The target was 5-formyltetrahydrofolate cyclo-ligase from Eubacteriales.

Target sequence: MGKGELRKDVLKARGSLSPVEVAEKSKRILTRVLSLEEFHRARTLMAYVDFRNEVQTGALIAESMARGKRVAVPVTDVAGRRLTPSLLLDYPGDLAPGTWGILEPRPECLRPLEPQELDLVVVPGVAFDLKGNRLGYGGGFYDRFLPRTRPDTVWLALAFELQIRPQVYAGPHDCPVHIVVTEERVVYTRW

Starting minibinder sequence: SKTKSFEEGRLDLKKEFDALRARYDRGELNSAELLRLYKEAINRWANTYADEIEDEYRRKFLGE

Predicted structure:
Amino acid sequence: MGKGELRKDVLKARGSLSPVEVAEKSKRILTRVLSLEEFHRARTLMAYVDFRNEVQTGALIAESMARGKRVAVPVTDVAGRRLTPSLLLDYPGDLAPGTWGILEPRPECLRPLEPQELDLVVVPGVAFDLKGNRLGYGGGFYDRFLPRTRPDTVWLALAFELQIRPQVYAGPHDCPVHIVVTEERVVYTRW
Amino acid sequence: SKTKSFEEGRLDLKKEFDALRARYDRGELNSAELLRLYKEAINRWANTYADEIEDEYRRKFLGE
Repeated sequence: MGKGELRKDVLKARGSLSPVEVAEKSKRILTRVLSLEEFHRARTLMAYVDFRNEVQTGALIAESMARGKRVAVPVTDVAGRRLTPSLLLDYPGDLAPGTWGILEPRPECLRPLEPQELDLVVVPGVAFDLKGNRLGYGGGFYDRFLPRTRPDTVWLALAFELQIRPQVYAGPHDCPVHIVVTEERVVYTRW
Repeated sequence: SKTKSFEEGRLDLKKEFDALRARYDRGELNSAELLRLYKEAINRWANTYADEIEDEYRRKFLGE
């Protein structure tokens, strides 16, 4: 058993959720995130824009902006395997579909931030364990990005419970997240 | 149905986005409506080209 088979297994399980289930679980996750002191303190955050059956981030983005926070979304440089945070001013008006249909800023709306400006990063993934280890989609984008943030930047993962697994095969280059929030709980991984 | 190529479908998605954005800019749609319509368009496109999207991801990120 390895990363590839675990990824397929989890993506199949997540893919079986109905649109209503995804929305209901995502709402419960949002409620928990909004109660976190780490979210309250963050002035500038980056959040992924959900695609297909990922935990939905639209309400989180909208609520963060309504509270006066600066919200960035990732722009993907596929050739360089890099992410760049880009500040949103108009959600969703700043966005258009990228190469894979994932929403990202239109070229005229690119407003790069340095990773050191981020107080909080909302991190996607396929599977997580309770130590904060993460199985991603295979590109290594976040594992290369996260070390560029400040030492006090909080790394927050959103996951459905079905994505929580006892073993995710973390490697030496992987960056464990600090908090995992599911529809059922908040898990702090640095006890 | 899939009568168009993956690239033709992507161009159609872009055109649909541009039309929706123009309605938003004219005040015919609010932000919540624009987001909903964007996501509906992406979902139709992603469902039509699911195999092509997965194959492109495998080539670019999983190496082969």

All structures, and the effect of every replacement, were predicted by computer rather than measured.

The first trial, D18W, replaced a binder aspartate that formed a salt bridge with the target's R106. Predicted affinity was essentially unchanged, and the starting design remained the parent. The tryptophan found no consistent partner, and the binder's R10 lost contact with target T99, suggesting that neither this contact nor the salt bridge contributed much.

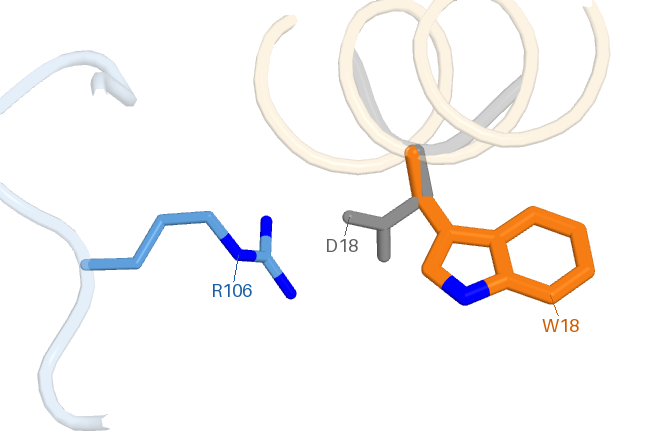
D18W beside target R106, with the old side chain in gray, the new one in orange and target residues in blue. These views use one predicted model apiece and draw its polar contacts as dashes; the text goes by what most predictions agree on, which may be fewer bonds.

In trial 2, I42Q replaced an isoleucine in the binder's second helix that rested against target F51 and L103. Predicted affinity increased, and the variant became the parent. Glutamine kept both contacts and added a hydrogen bond to the backbone of target G101. Elsewhere, binder Y38 gained a hydrogen bond to target R106, binder K39 gained one to the backbone of target D50, and binder A46 met target F51. The amide probably suited a site where a polar backbone group lay beside nonpolar side chains.

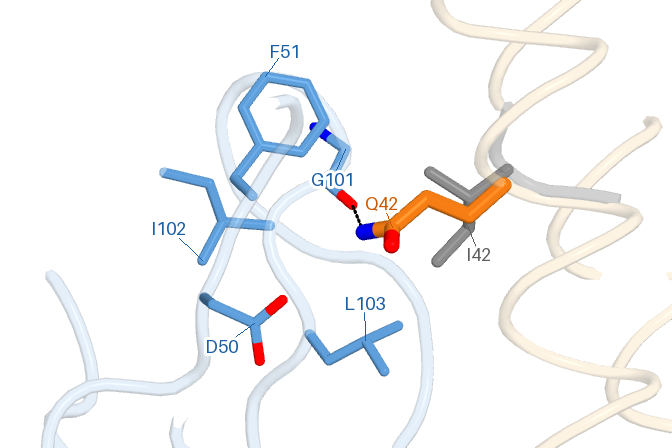
I42Q with target D50, F51, G101, I102 and L103.

Trial 3 tested F17I in the first helix, where the phenylalanine lay against target A96, P97 and L103. The replacement was predicted to be tolerated, without benefit, and was not kept. Isoleucine reached only P97, while target L103 also lost binder Q42 but gained binder Y38. That rearrangement may have partly compensated for the missing ring.

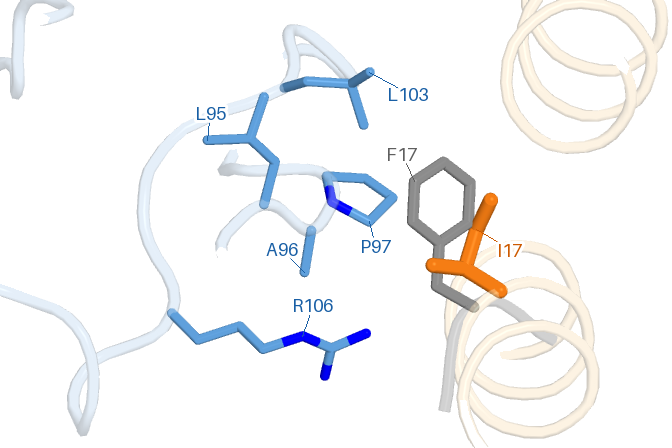
F17I with target A96, P97 and L103.

Trial 4 was K14M+L35K. Binder K14 had only grazed target P97, whereas L35 sat against target Y91 and P92. The predicted effect was negative, and the parent was retained. M14 stayed peripheral and K35 added target G58 to the leucine's contacts, but binder K39 lost its hydrogen bond to the backbone of target D50. A charge on this largely nonpolar patch may have been costly, although neither replacement was tested alone.

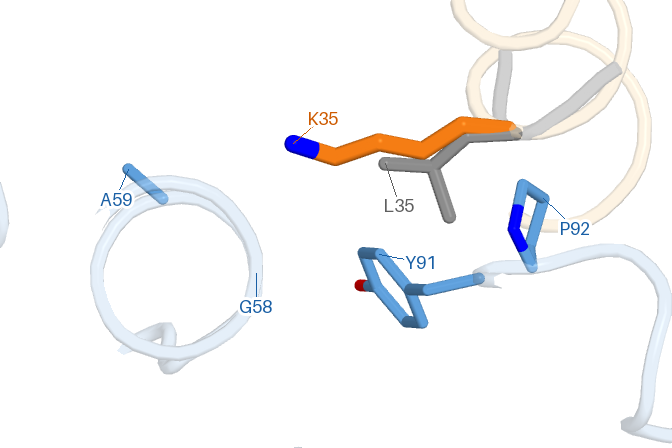
L35K with target G58, A59, Y91 and P92.

Trial 5, E56D+F61V, altered the far end of the second helix. E56 had touched target W100, and F61 had contacted target V78, R81, W100, G139 and F141. The pair was predicted to be advantageous and was carried forward. D56 added a hydrogen bond to W100, against which binder I53 now also settled. V61 still touched R81, W100 and F141, and its backbone hydrogen-bonded to R81. Shorter side chains may have let the helix sit more snugly around W100, but their separate contributions were unresolved.

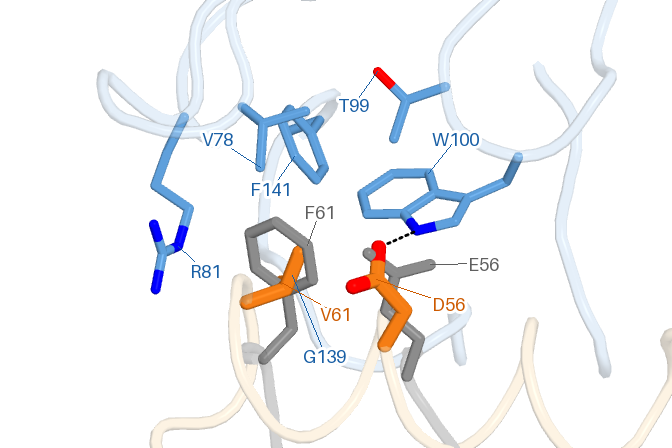
E56D+F61V with target V78, R81, W100, G139 and F141.

In trial 6, V61Q replaced the valine adjoining target R81, W100 and F141. Predicted affinity decreased, so valine stayed. Glutamine left all three partners for target R7, and binder I53 and Y57 came away from W100. A longer, polar side chain was probably a poor match for this aromatic patch.

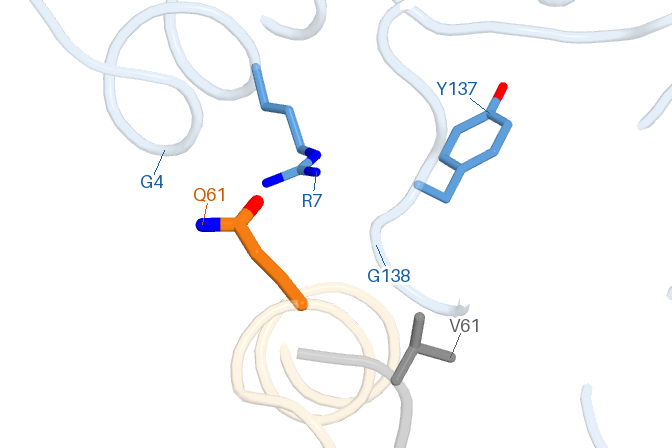
V61Q with target G4, R7, Y137 and G138, the old binder superimposed on the new pose.

Trial 7, Q42M, exchanged the glutamine that touched target F51 and L103 and bonded to the backbone of G101. The replacement was predicted to be severely damaging and was discarded. Methionine retained only L103, and the hydrogen bonds that binder Y38 and K39 had gained in trial 2 disappeared. With both isoleucine and methionine ranked below glutamine, the site appeared to reward hydrogen bonding over hydrophobic bulk.

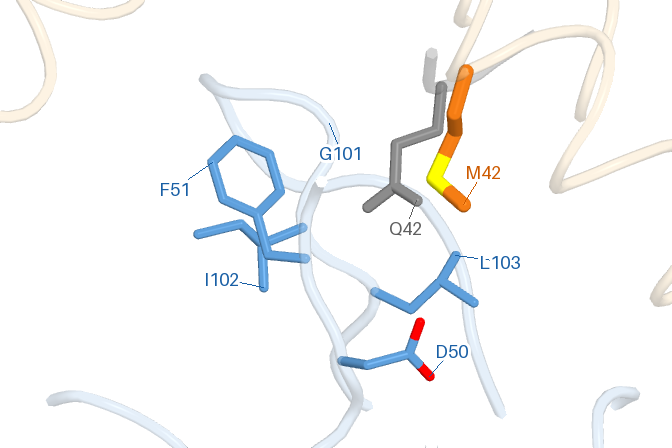
Q42M with target D50, F51, G101, I102 and L103.

Trial 8 applied Y38E to a tyrosine that leaned on target P92 and hydrogen-bonded to target R106. Predicted affinity fell, leaving the parent in place. Glutamate merely brushed P92 and formed no salt bridge with R106, while binder F17 lost target A96. A complementary charge apparently could not substitute for the ring's reach and surface.

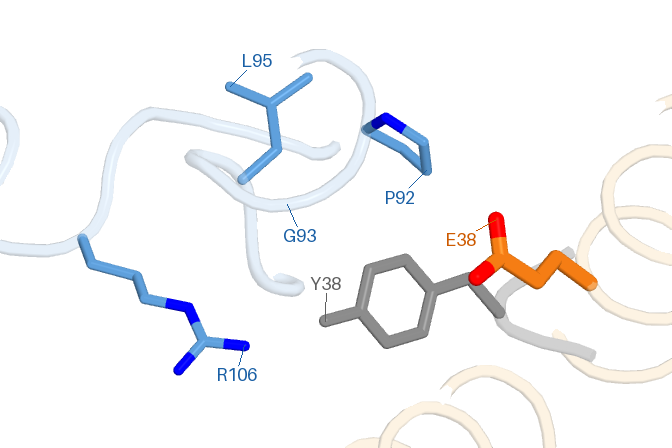
Y38E with target P92, G93, L95 and R106.

In trial 9, V61L again replaced the valine that contacted target R81, W100 and F141. The predicted effect was strongly negative, and the parent was kept. Leucine still touched both aromatic residues but lost R81, including the hydrogen bond. Binder I53 and D56 no longer lay against W100, and binder Y57 lost its bond to the backbone of target Y137. Since leucine is also nonpolar, its greater length or different branching was the likely cause.

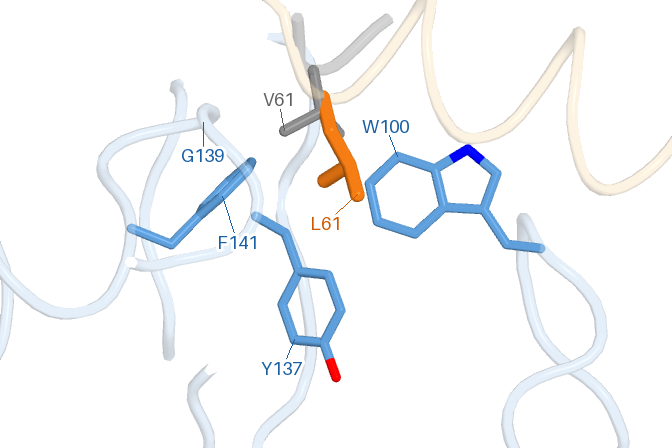
V61L with target W100, Y137, G139 and F141, the old binder superimposed on the new pose.

Trial 10, L35W, enlarged the residue lying against target Y91 and P92. Predicted affinity stayed about level, and the replacement was not adopted. Tryptophan preserved both contacts and extended to target V49, G58 and L103. The site seemed to have room for a large ring, but the contacts did not explain why the added surface brought no gain.

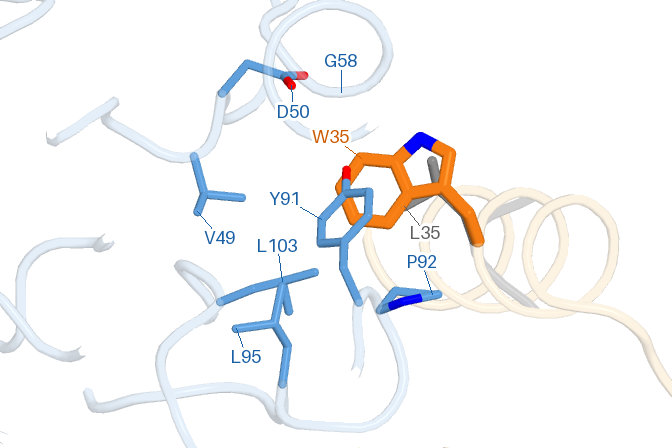
L35W with target V49, G58, Y91, P92 and L103.

Trial 11 tested I53Q at an isoleucine resting on target W100. A large decrease in predicted affinity followed, and the variant was dropped. The binder shifted, leaving glutamine only marginally in touch with W100. Binder D56 lost its hold on that residue, and binder Y57 lost its bond to target Y137, although binder E54 gained a salt bridge with target R52. The nonpolar isoleucine had probably helped to seat this whole stretch of helix.

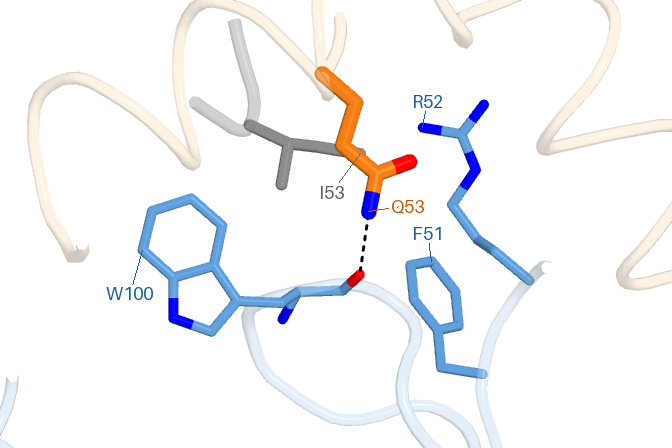
I53Q with target F51, R52 and W100.

In trial 12, K39R replaced a lysine that engaged target D50 through both a salt bridge and a hydrogen bond to its backbone. The change was predicted to be damaging, and lysine was retained. Arginine kept the salt bridge and touched target Q56, but the backbone bond was lost, as was the bond from binder Y38 to target R106. The geometry of the charged group therefore seemed to matter, even with its sign conserved.

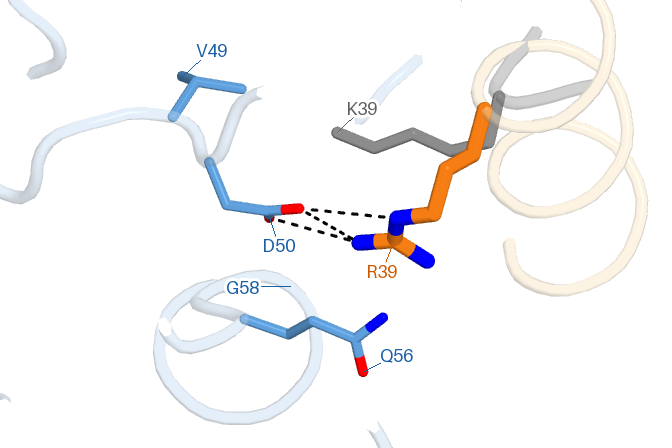
K39R with target V49, D50, Q56 and G58.

Trial 13 was F17L+L62I. F17 had covered target A96, P97 and L103, and L62 had touched target G138. Predicted affinity decreased sharply, and neither replacement was kept. The binder moved on the target, with L17 reaching only P97 and I62 meeting target Y137. Binder L13 lost P97, and binder D18 lost its salt bridge to target R106. Because F17I had been tolerated in an earlier parent, loss of the ring alone was an unlikely explanation; leucine's shape, L62I or the combination could have been responsible.

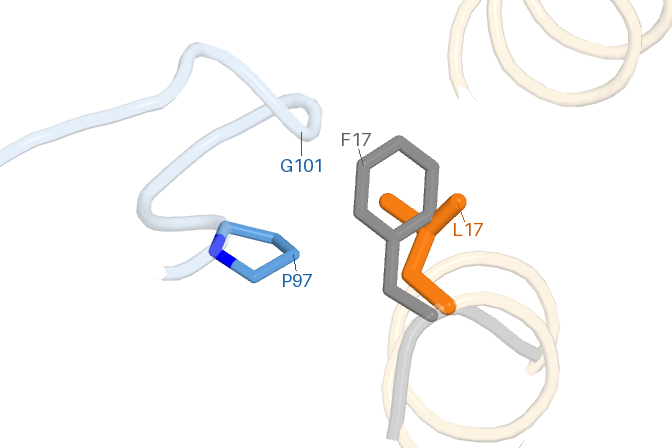
F17L with target P97 and G101, the old binder superimposed on the new pose.

Trial 14, A50E, replaced an alanine at the edge of contact with target R52. The predicted effect was negative, and the parent stood. Glutamate likewise only skirted R52, forming no salt bridge, and binder Y57 lost a hydrogen bond to the backbone of target G139. An unpaired charge near the interface may have been unfavorable, but the contacts offered no clear explanation.

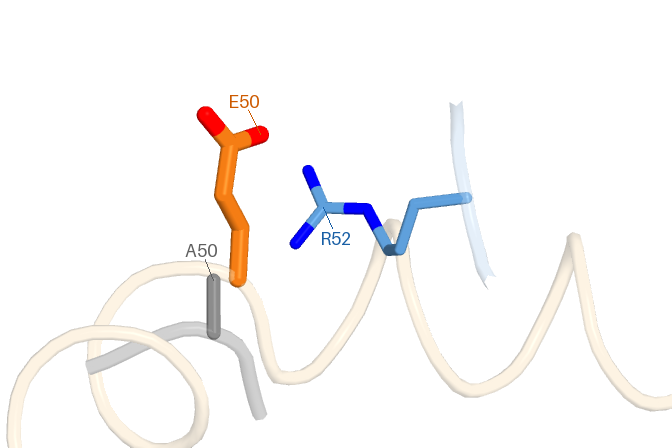
A50E beside target R52.

In trial 15, R10F replaced a first-helix arginine that made only glancing contact with target G98 and T99. Predicted affinity increased, and the variant became the parent. Phenylalanine lay against target P97 and G98, probably because a flat, nonpolar ring matched the proline and the exposed glycine backbone better than a flexible, charged chain.

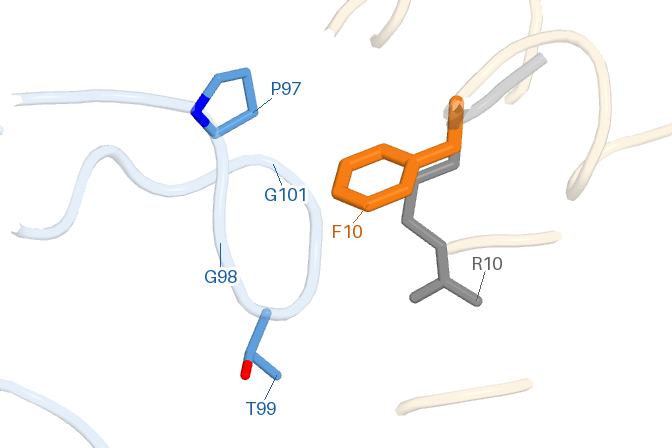
R10F with target P97, G98, T99 and G101.

The best design overall carried R10F+I42Q+E56D+F61V. Its predicted affinity was far above that of the starting design, and its interface was modelled with confidence.

Final sequence: SKTKSFEEGFLDLKKEFDALRARYDRGELNSAELLRLYKEAQNRWANTYADEIEDDYRRKVLGE

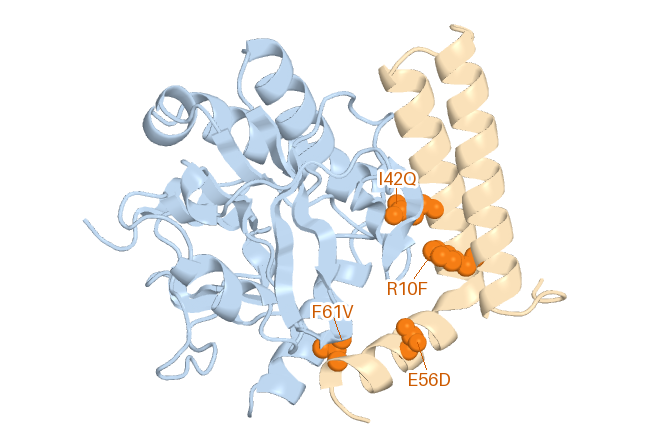
The final complex, with the target in pale blue, the binder in pale orange and the side chains of R10F+I42Q+E56D+F61V as orange spheres.

Taken together, the predictions favored a binder that covered the target's loops with nonpolar side chains and a few well-placed hydrogen bonds. Binder F10, L13 and F17 surrounded target P97, while binder L34, L35 and Y38 covered target P92, with the tyrosine also bonding to target R106. Centrally, the preferred residues were glutamine at 42, for the backbone of target G101, and lysine at 39, for target D50. Around target W100, alongside binder W45 and Y57, the predictions favored isoleucine at 53 and the short pair D56 and V61. Tryptophan at 18 or 35 and isoleucine at 17 were tolerated without gain. The predictions weighed most heavily against methionine at 42, glutamine at 53, leucine at 61 and F17L+L62I, and also disfavored glutamate at 38 or 50, arginine at 39, glutamine at 61 and K14M+L35K.